Substitutions in a minibinder against a bacterial isochorismatase-like domain-containing protein

The target was a bacterial isochorismatase-like domain-containing protein: MAGLFKRPQLEFPCHSFALLVLDMQEFFANPDSHAYIPSFNAIVPEISTLIQAFEKNNLPVIFTKHINTEENAGLMGTWWRDIIKEDSIINDFNTSGHVVIEKSQYDAFYNTELENILNSLNIKNLVITGVMTHLCCETTARSAFVRGFNSFFVIDGTATYNERFHRNTVYNLSHGFSVPIMAEELLS

The starting minibinder was: MSDDDSGPGSLAGRLQRVAARLFEALAEDLSEEYVSPLLRRFRRKMRRRGVSPAWFDPDDDDDDDD

Co-folded model of the target and the binder:
Amino acid sequence: MAGLFKRPQLEFPCHSFALLVLDMQEFFANPDSHAYIPSFNAIVPEISTLIQAFEKNNLPVIFTKHINTEENAGLMGTWWRDIIKEDSIINDFNTSGHVVIEKSQYDAFYNTELENILNSLNIKNLVITGVMTHLCCETTARSAFVRGFNSFFVIDGTATYNERFHRNTVYNLSHGFSVPIMAEELLS
Amino acid sequence: MSDDDSGPGSLAGRLQRVAARLFEALAEDLSEEYVSPLLRRFRRKMRRRGVSPAWFDPDDDDDDDD
């Protein structure tokens, strides 16, 4: 890092922030599902409160929903056996009036309108929540970086299969891709 | 947004403070100093919320801080 000669002044106006709520779907929430995420329910309150805070401040909330067809599943169909052909975002979240993006890959930017939507709204800063921490959330954070977006990874607003995967993602992202935060840093 | 949304306790003020952490993240090797305490708080929250014991990493000694 050769940033000590002279760094640009960083400015972060609040209107340049959006909340991403990745793949908070019934497929991952149901204890009877083979894809059940044990920490899923524990992050719902934080995400709900963040959604309310962004709504009250007229800041964008963008949901994603992972859906595949046989044609677009690619290696998803090989690695995971089951592809998600139909599913719903959990009822805890009211998506009416918010952007909802269907995606076919871990990366929420891949073959979606996400980048175009963010640019049209002059968003430069992404607050990342949802599932799975080490898959869709991590891939999206890394993709955001290479596309020129700053991101803030909400540790207690993301969930995955175990603590080790979660911890490893947070450490790896924090070194060069995304700023780790707790939801309370954005909540009163 | 309330009429007093420019104060340090507002969402705008909190977003600004969180974003300022990008400057700190540019300093070498600060991620561990900032991340480790956050992960300990996170694990404590997950335990409080009843996350299954199997989710927790058995090699993490911080489980004894309760």
């Amino acid at each position: 890092m050769a940033g000590l000669f002279k760094r640009p002044q960083l400015e972060f106006p609040c209107h340049s922030f959006a909340l991403l709520v990745l793949d908070m779907q019934e497929f991952f929430a149901n204890p009877d599902s083979h894809a059940y995420i044990p920490s899923f329910n524990a992050i719902v309150p934080e995400i709900s409160t963040l959604i309310q805070a962004f709504e009250k401040n007229n800041l964008p909330v963008i949901f994603t929903k992972h859906i595949n067809t046989e044609e677009n599943a690619g290696l998803m169909g090989t690695w995971w056996r089951d592809i998600i052909k139909e599913d719903s975002i959990i009822n805890d979240f009211n998506t009416s009036g918010h952007v909802v993006i269907e995606k076919s890959q871990y990366d929420a930017f891949y073959n979606t309108e996400l980048e175009n939507i963010l640019n049209s709204l002059n968003i430069k800063n992404l607050v990342i929540t949802g599932v799975m921490t080490h898959l869709c959330c991590e891939t999206t954070a890394r993709s955001a970086f290479v596309r020129g977006f700053n991101s803030f990874f909400v540790i207690d607003g993301t969930a995955t299969y175990n603590e080790r995967f979660h911890r490893n993602t947070v450490y790896n992202l924090s070194h060069g891709f995304s700023v780790p935060i707790m939801a309370e840093e954005l909540l009163s | 947004m309330s009429d007093d949304d420019s104060g340090p306790g507002s969402l705008a003020g909190r977003l600004q403070r969180v974003a300022a952490r990008l400057f700190e993240a540019l300093a070498e090797d600060l991620s561990e100093e900032y991340v480790s305490p956050l992960l300990r708080r996170f694990r404590r929250k997950m335990r409080r919320r009843g996350v299954s014991p199997a989710w927790f990493d058995p090699d993490d000694d911080d489980d004894d801080d309760d």

Nothing was assayed; all structures and effects on binding were predicted by a model.

With Q16L and V18S, both in helix 1, the binder was predicted to grip the target better. Gln16 had only grazed target Phe12, whereas leucine packed against target Leu10 and Phe12, a plausible hydrophobic gain. Ser18 traded valine's packing on target Phe152, Ile181 and Leu186 for a hydrogen bond to Glu185. Either substitution could have been responsible, and both were kept in the template, the design on which subsequent mutants were built.

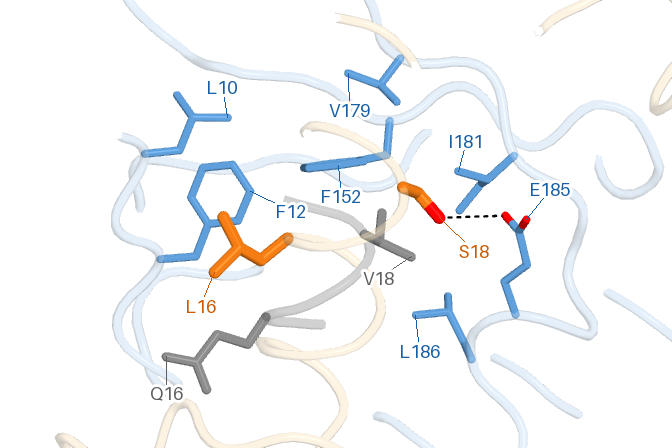
V18S and Q16L near target Leu10, Phe12 and Glu185, with old side chains gray, new ones orange and target residues blue. Each close-up shows one of several predicted models, with close polar atoms joined by dashes; only those that persist from model to model count as bonds in the text.

Set against the template, the R14I and A19I mutant showed far inferior predicted binding. Ile14 still touched target Leu186 and also reached Glu185. Ile19 kept alanine's partners, target Phe12 and Phe152, and added Leu10, but binder Phe23 lost Leu10, and salt bridges to target Arg7 and Glu185 disappeared. A branched side chain at position 19 may have crowded the helix against the target. Neither substitution was kept.

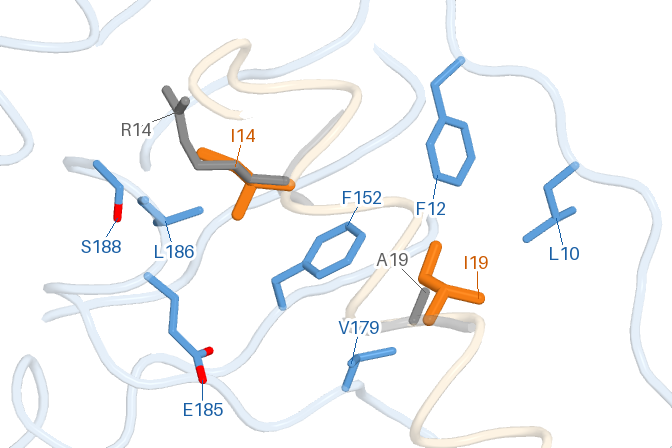
A19I and R14I with target Leu10, Phe12, Phe152, Glu185 and Leu186.

Computed affinity following L15K and A27E turned out far lower, and the pair was dropped. Leu15 had nestled against target Phe17, Phe152 and Leu186; lysine only skimmed the target's C-terminal residues, and the binder shifted position. The cost of placing a charge in that hydrophobic patch probably outweighed the new salt bridge from binder Glu27 to target Arg7.

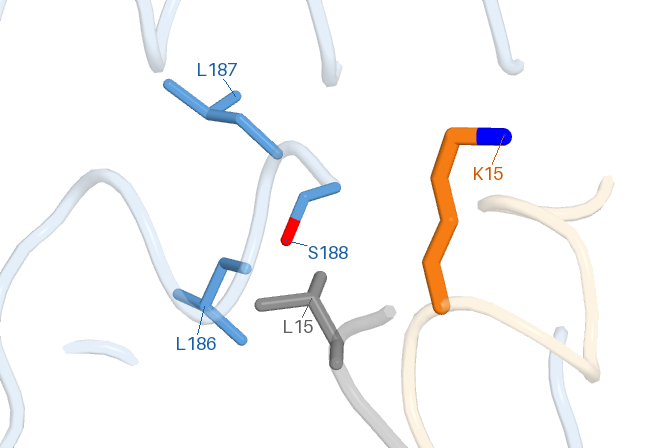
L15K near target Leu186, Leu187 and Ser188, with the old binder laid onto the new pose.

The binder bearing L11Y and S31N was expected to stick far worse than the template, which stood. Leu11 had lain among target Phe17, Phe54, Leu59 and Leu186, while tyrosine met Ala53 and Asn57 instead, perhaps being too large or polar for the original site. On helix 2, Asn31 gained a hydrogen bond to target Ser174, which did not rescue the mutant.

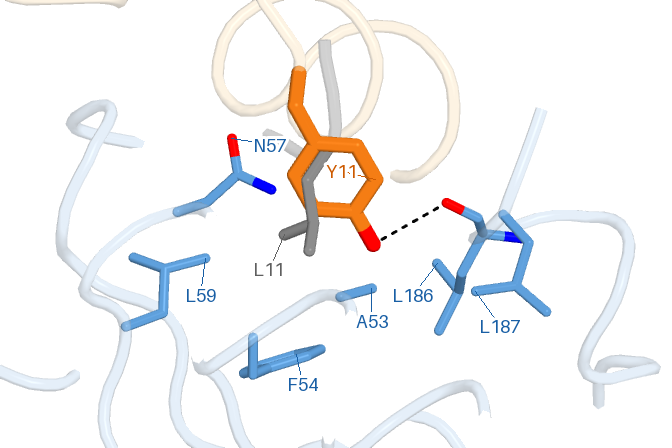
L11Y among target Ala53, Phe54, Asn57 and Leu186, with the old binder laid onto the new pose.

R21G and V51I versus the template was a tie in predicted binding, and neither was adopted. Glycine removed the salt bridge from binder Arg21 to target Glu185. In the loop after helix 2, Ile51 kept valine's contact with target Ser39 and added Ala42. Either both effects were small or they cancelled.

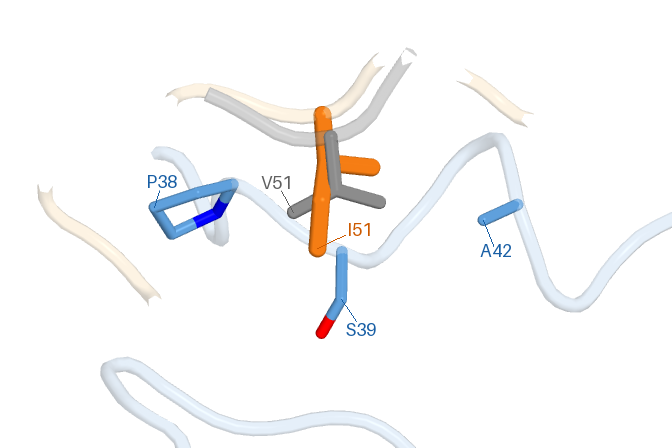
V51I beside target Pro38, Ser39 and Ala42.

With L26N and F42S, the modelled grip was far worse, and both were discarded. Asn26 gave up leucine's packing against target Phe5 and His175. On helix 2, Phe42 had covered target Ile155, Asp156, His166 and Met182, of which serine reached only Met182. Each substitution replaced a packed hydrophobic side chain with a polar one, so either could explain the loss.

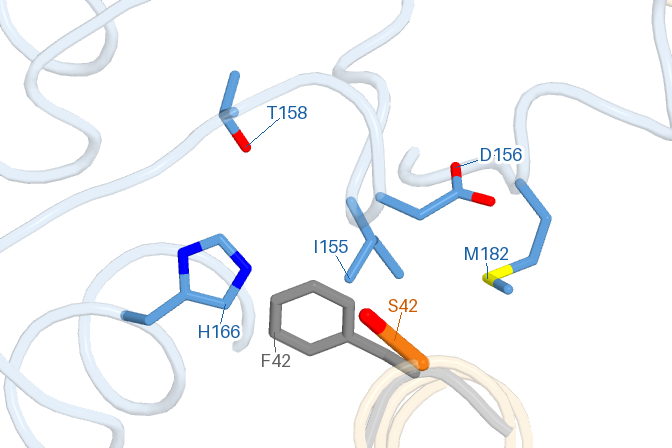
F42S with target Ile155, Asp156, His166 and Met182.

Compared with the template, the A19V and V35L mutant had inferior predicted binding and was set aside. Val19 met the same target residues as alanine, Phe12 and Phe152, while Leu35 extended from target Tyr171 to Ser174 and Pro180. As with A19I, binder Phe23 lost target Leu10. The repetition suggested limited room at position 19, although neither mutant isolated it.

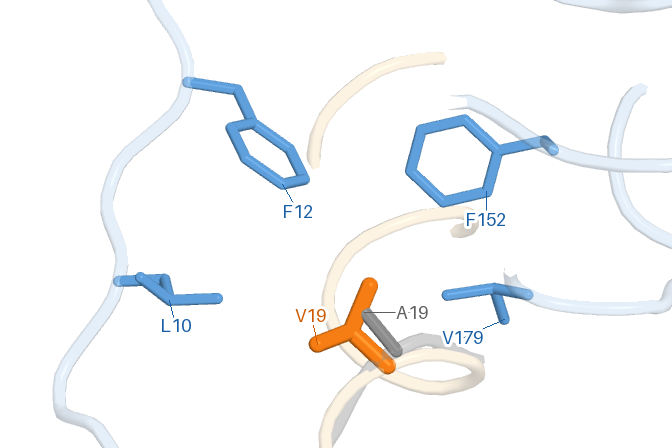
A19V among target Leu10, Phe12, Phe152 and Val179.

Predicted affinity following L30K and D60V turned out higher. Position 30, early in helix 2, had no lasting target contact as leucine or lysine. In the binder's acidic tail, Asp60 had formed a salt bridge with target Arg167 but sat close to the like-charged Glu163. Valine packed against target Arg167 without that repulsion, a possible source of the gain, though L30K may have contributed. Both joined the template.

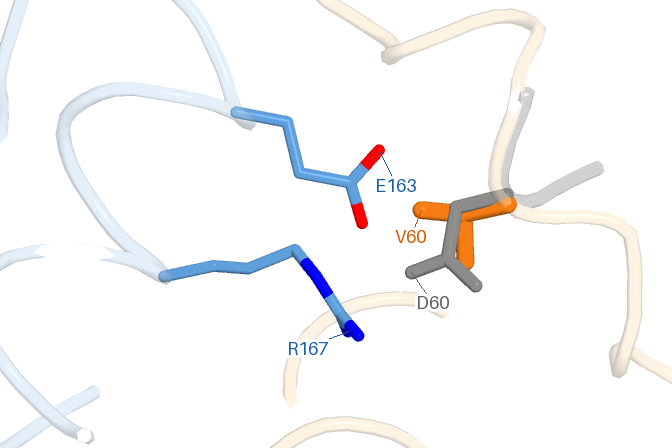
D60V beside target Glu163 and Arg167.

The binder bearing E28Q and F42L was predicted to stick about as well as the new template, which was retained. Gln28 lost glutamate's salt bridge to target Arg7. Leu42 let go of target Met182 but, unlike serine, still covered Ile155, Asp156 and His166. Position 42 thus appeared to need hydrophobic bulk more than an aromatic ring.

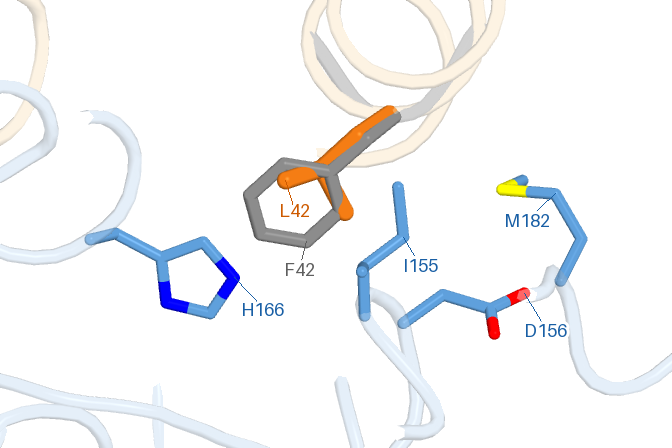
F42L with target Ile155, Asp156, His166 and Met182.

For D29H and Y34K, the advantage in computed binding went to the template. Position 29, between the helices, held no stable target contact before or after. Tyr34 had packed against target Pro180 and hydrogen-bonded to its backbone, and lysine did neither. Those contacts had also vanished in the R21G and V51I tie, however, so their loss alone did not explain the decline.

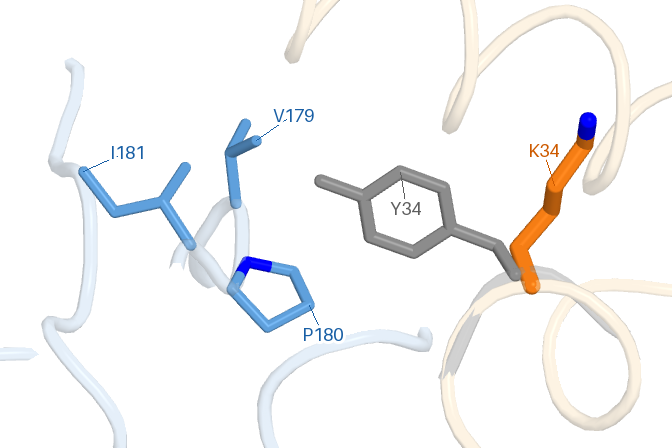
Y34K near target Val179, Pro180 and Ile181.

With M46L and D59E, the binder was modelled to grip about the same, leaving the template unchanged. Leu46 rested on target Ser39 where methionine had met Ala42, and Glu59 lost aspartate's salt bridge to target Arg164. Keeping the negative charge was not enough to preserve that pairing, but there was no evident net cost.

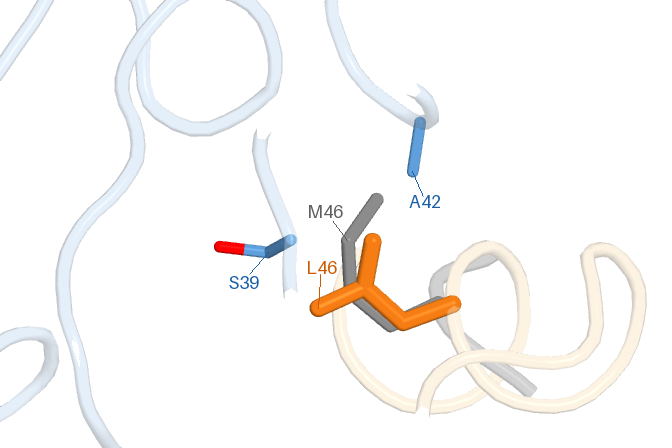
M46L beside target Ser39 and Ala42.

Against the template, the A27P and V60N mutant proved far inferior in predicted binding and was rejected. Pro27 lost most of alanine's contact with target Arg7, and nearby binder Phe23 and Glu24 came away from target Pro8 and Arg7, respectively. Proline lacks the backbone hydrogen-bond donor a helix uses and may have distorted the end of helix 1. Asn60 kept target Arg167 and added a hydrogen bond to Glu163, but could not be cleared of a share in the loss.

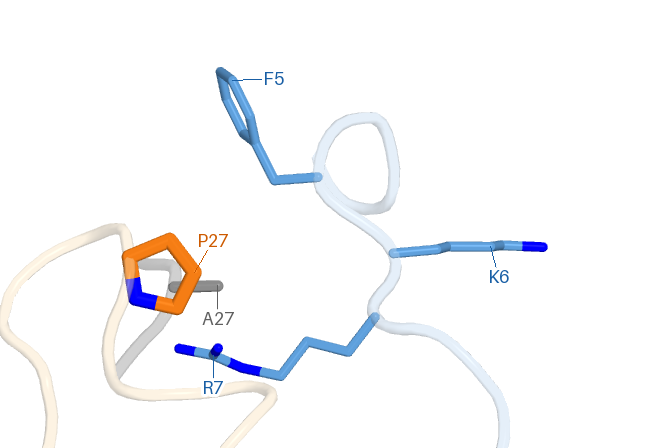
A27P near target Phe5, Lys6 and Arg7.

Expected affinity following F56Y and D59T was essentially unchanged, and neither was carried forward. Either aromatic ring at position 56 only brushed target Glu163. Thr59 gave up the salt bridge to target Arg164, again suggesting that this tail interaction mattered little.

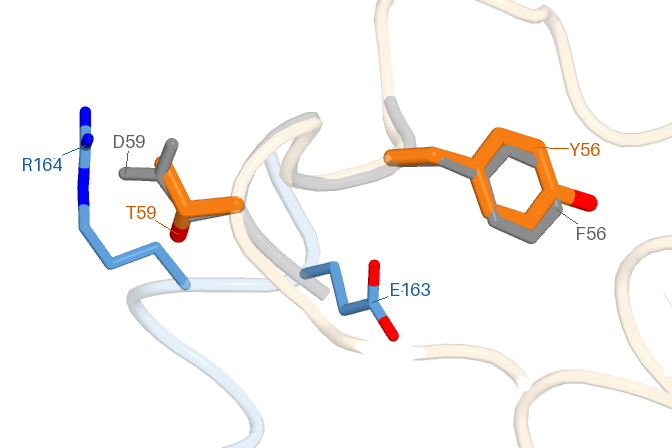
D59T and F56Y with target Glu163 and Arg164.

The binder bearing R14Y and A27I was predicted to hold on about as well as the template and did not replace it. Tyr14 exchanged arginine's hydrogen bond to the backbone of target Leu186 for one to Glu185, while packing against both and Ile181. Ile27 touched target Lys6 as well as Arg7. Both positions seemed to have room for a bulky, uncharged side chain.

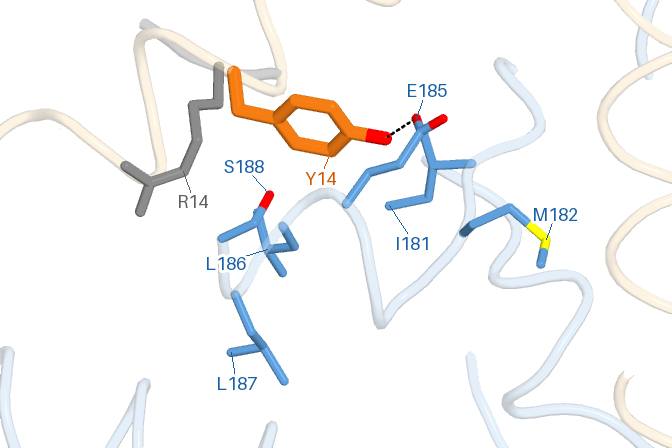
R14Y with target Ile181, Glu185 and Leu186.

R41W and R43K, both on helix 2, tied with the template in modelled binding and were not kept. Trp41 replaced salt bridges to target Glu184 and Glu185 with packing on both and a hydrogen bond to Glu184, apparently a fair exchange. Lys43 conserved the positive charge and the salt bridge to target Glu163.

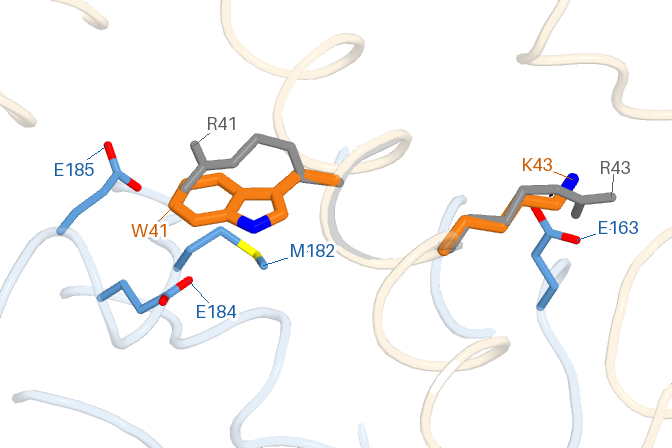
R41W and R43K with target Glu163, Met182, Glu184 and Glu185.

With R21K and L22F, the predicted grip was about the same, so the template stayed. Binder Arg21 was by then only marginally in contact with target Glu185, and lysine found no regular partner. Phe22 kept leucine's contact with target Val179 and added Ser174 and Pro180, while binder Tyr34 lost its hydrogen bond to target Pro180. The larger ring seemed to fit without net benefit.

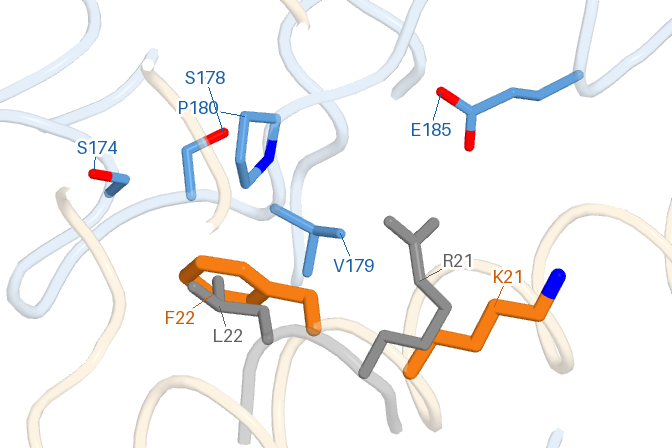
L22F and R21K near target Ser174, Val179, Pro180 and Glu185.

The S18A and D29G mutant was indistinguishable from the template in computed binding and was not adopted. In this template Ser18 only grazed target Val179, Ile181 and Glu185, and alanine did likewise, so the serine hydroxyl appeared dispensable. Gly29 lightly touched target Met1 and Ala2, where aspartate had made no lasting contact.

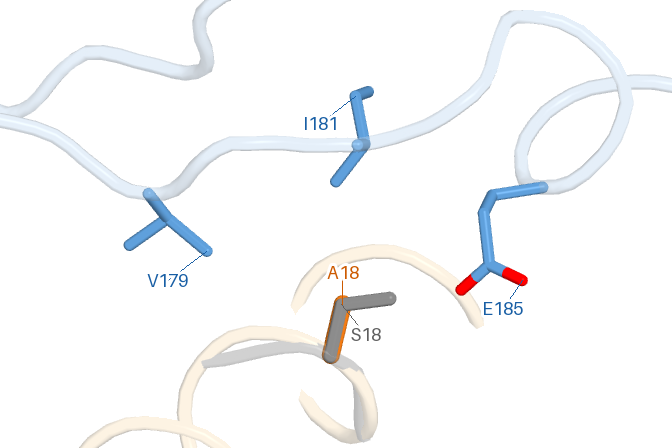
S18A beside target Val179, Ile181 and Glu185.

Predicted affinity following E24K and F56L came out about level, and neither was kept. Lys24 still packed against target Arg7, but the salt bridges to that residue from binder positions 24 and 28 were gone, suggesting that they contributed little. Leu56, like phenylalanine, scarcely reached target Glu163.

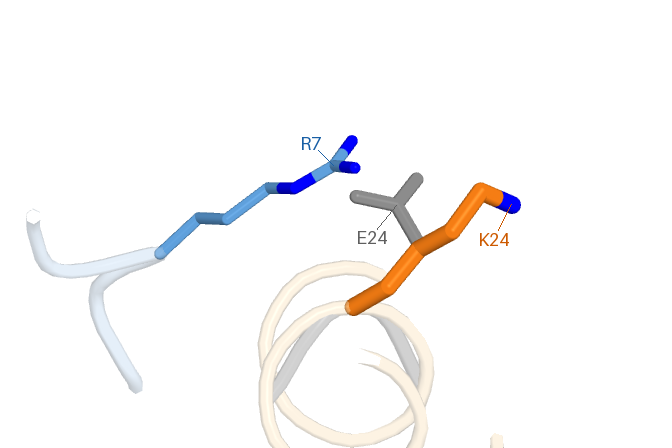
E24K beside target Arg7.

The best design carried Q16L, V18S, L30K and D60V, had a confidently modelled interface, and was predicted to bind far better than the start: MSDDDSGPGSLAGRLLRSAARLFEALAEDKSEEYVSPLLRRFRRKMRRRGVSPAWFDPDVDDDDDD

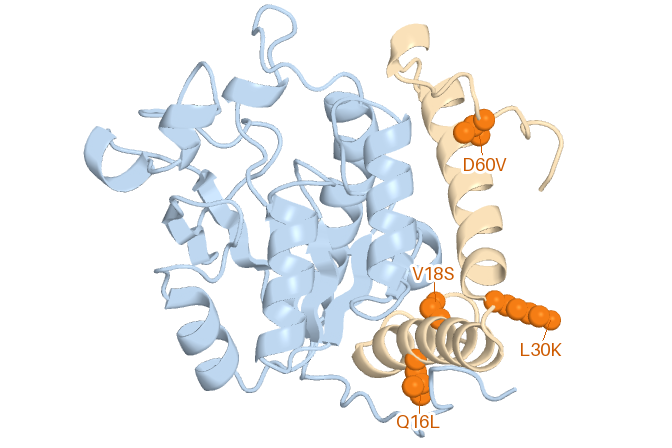
The final complex, with the target pale blue, the binder pale orange and the side chains that differ from the start as orange spheres.

Overall, the predictions favored a closely fitted hydrophobic face on helix 1: Leu11 and Leu15 against the target patch around Phe17 and Leu186, Leu16 against target Leu10 and Phe12, a small Ala19 against target Phe12 and Phe152, and Leu26 against target Phe5 and His175. Serine or alanine served at binder position 18. On helix 2, they favored phenylalanine or leucine at position 42, over target Ile155 and His166, and less certainly Tyr34 beside target Pro180. In the tail, they favored valine over aspartate or asparagine at position 60, near target Glu163 and Arg167. Binder Leu39 and Trp55 also made extensive contacts but were never varied.

Because substitutions came in pairs, these assignments remained inferences. The salt bridges from binder positions 21, 24, 28, 41 and 59 looked replaceable. The predictions argued against a charge at position 15, tyrosine at 11, branched side chains at 19, small polar residues at 26 or 42, proline at 27 and lysine at 34.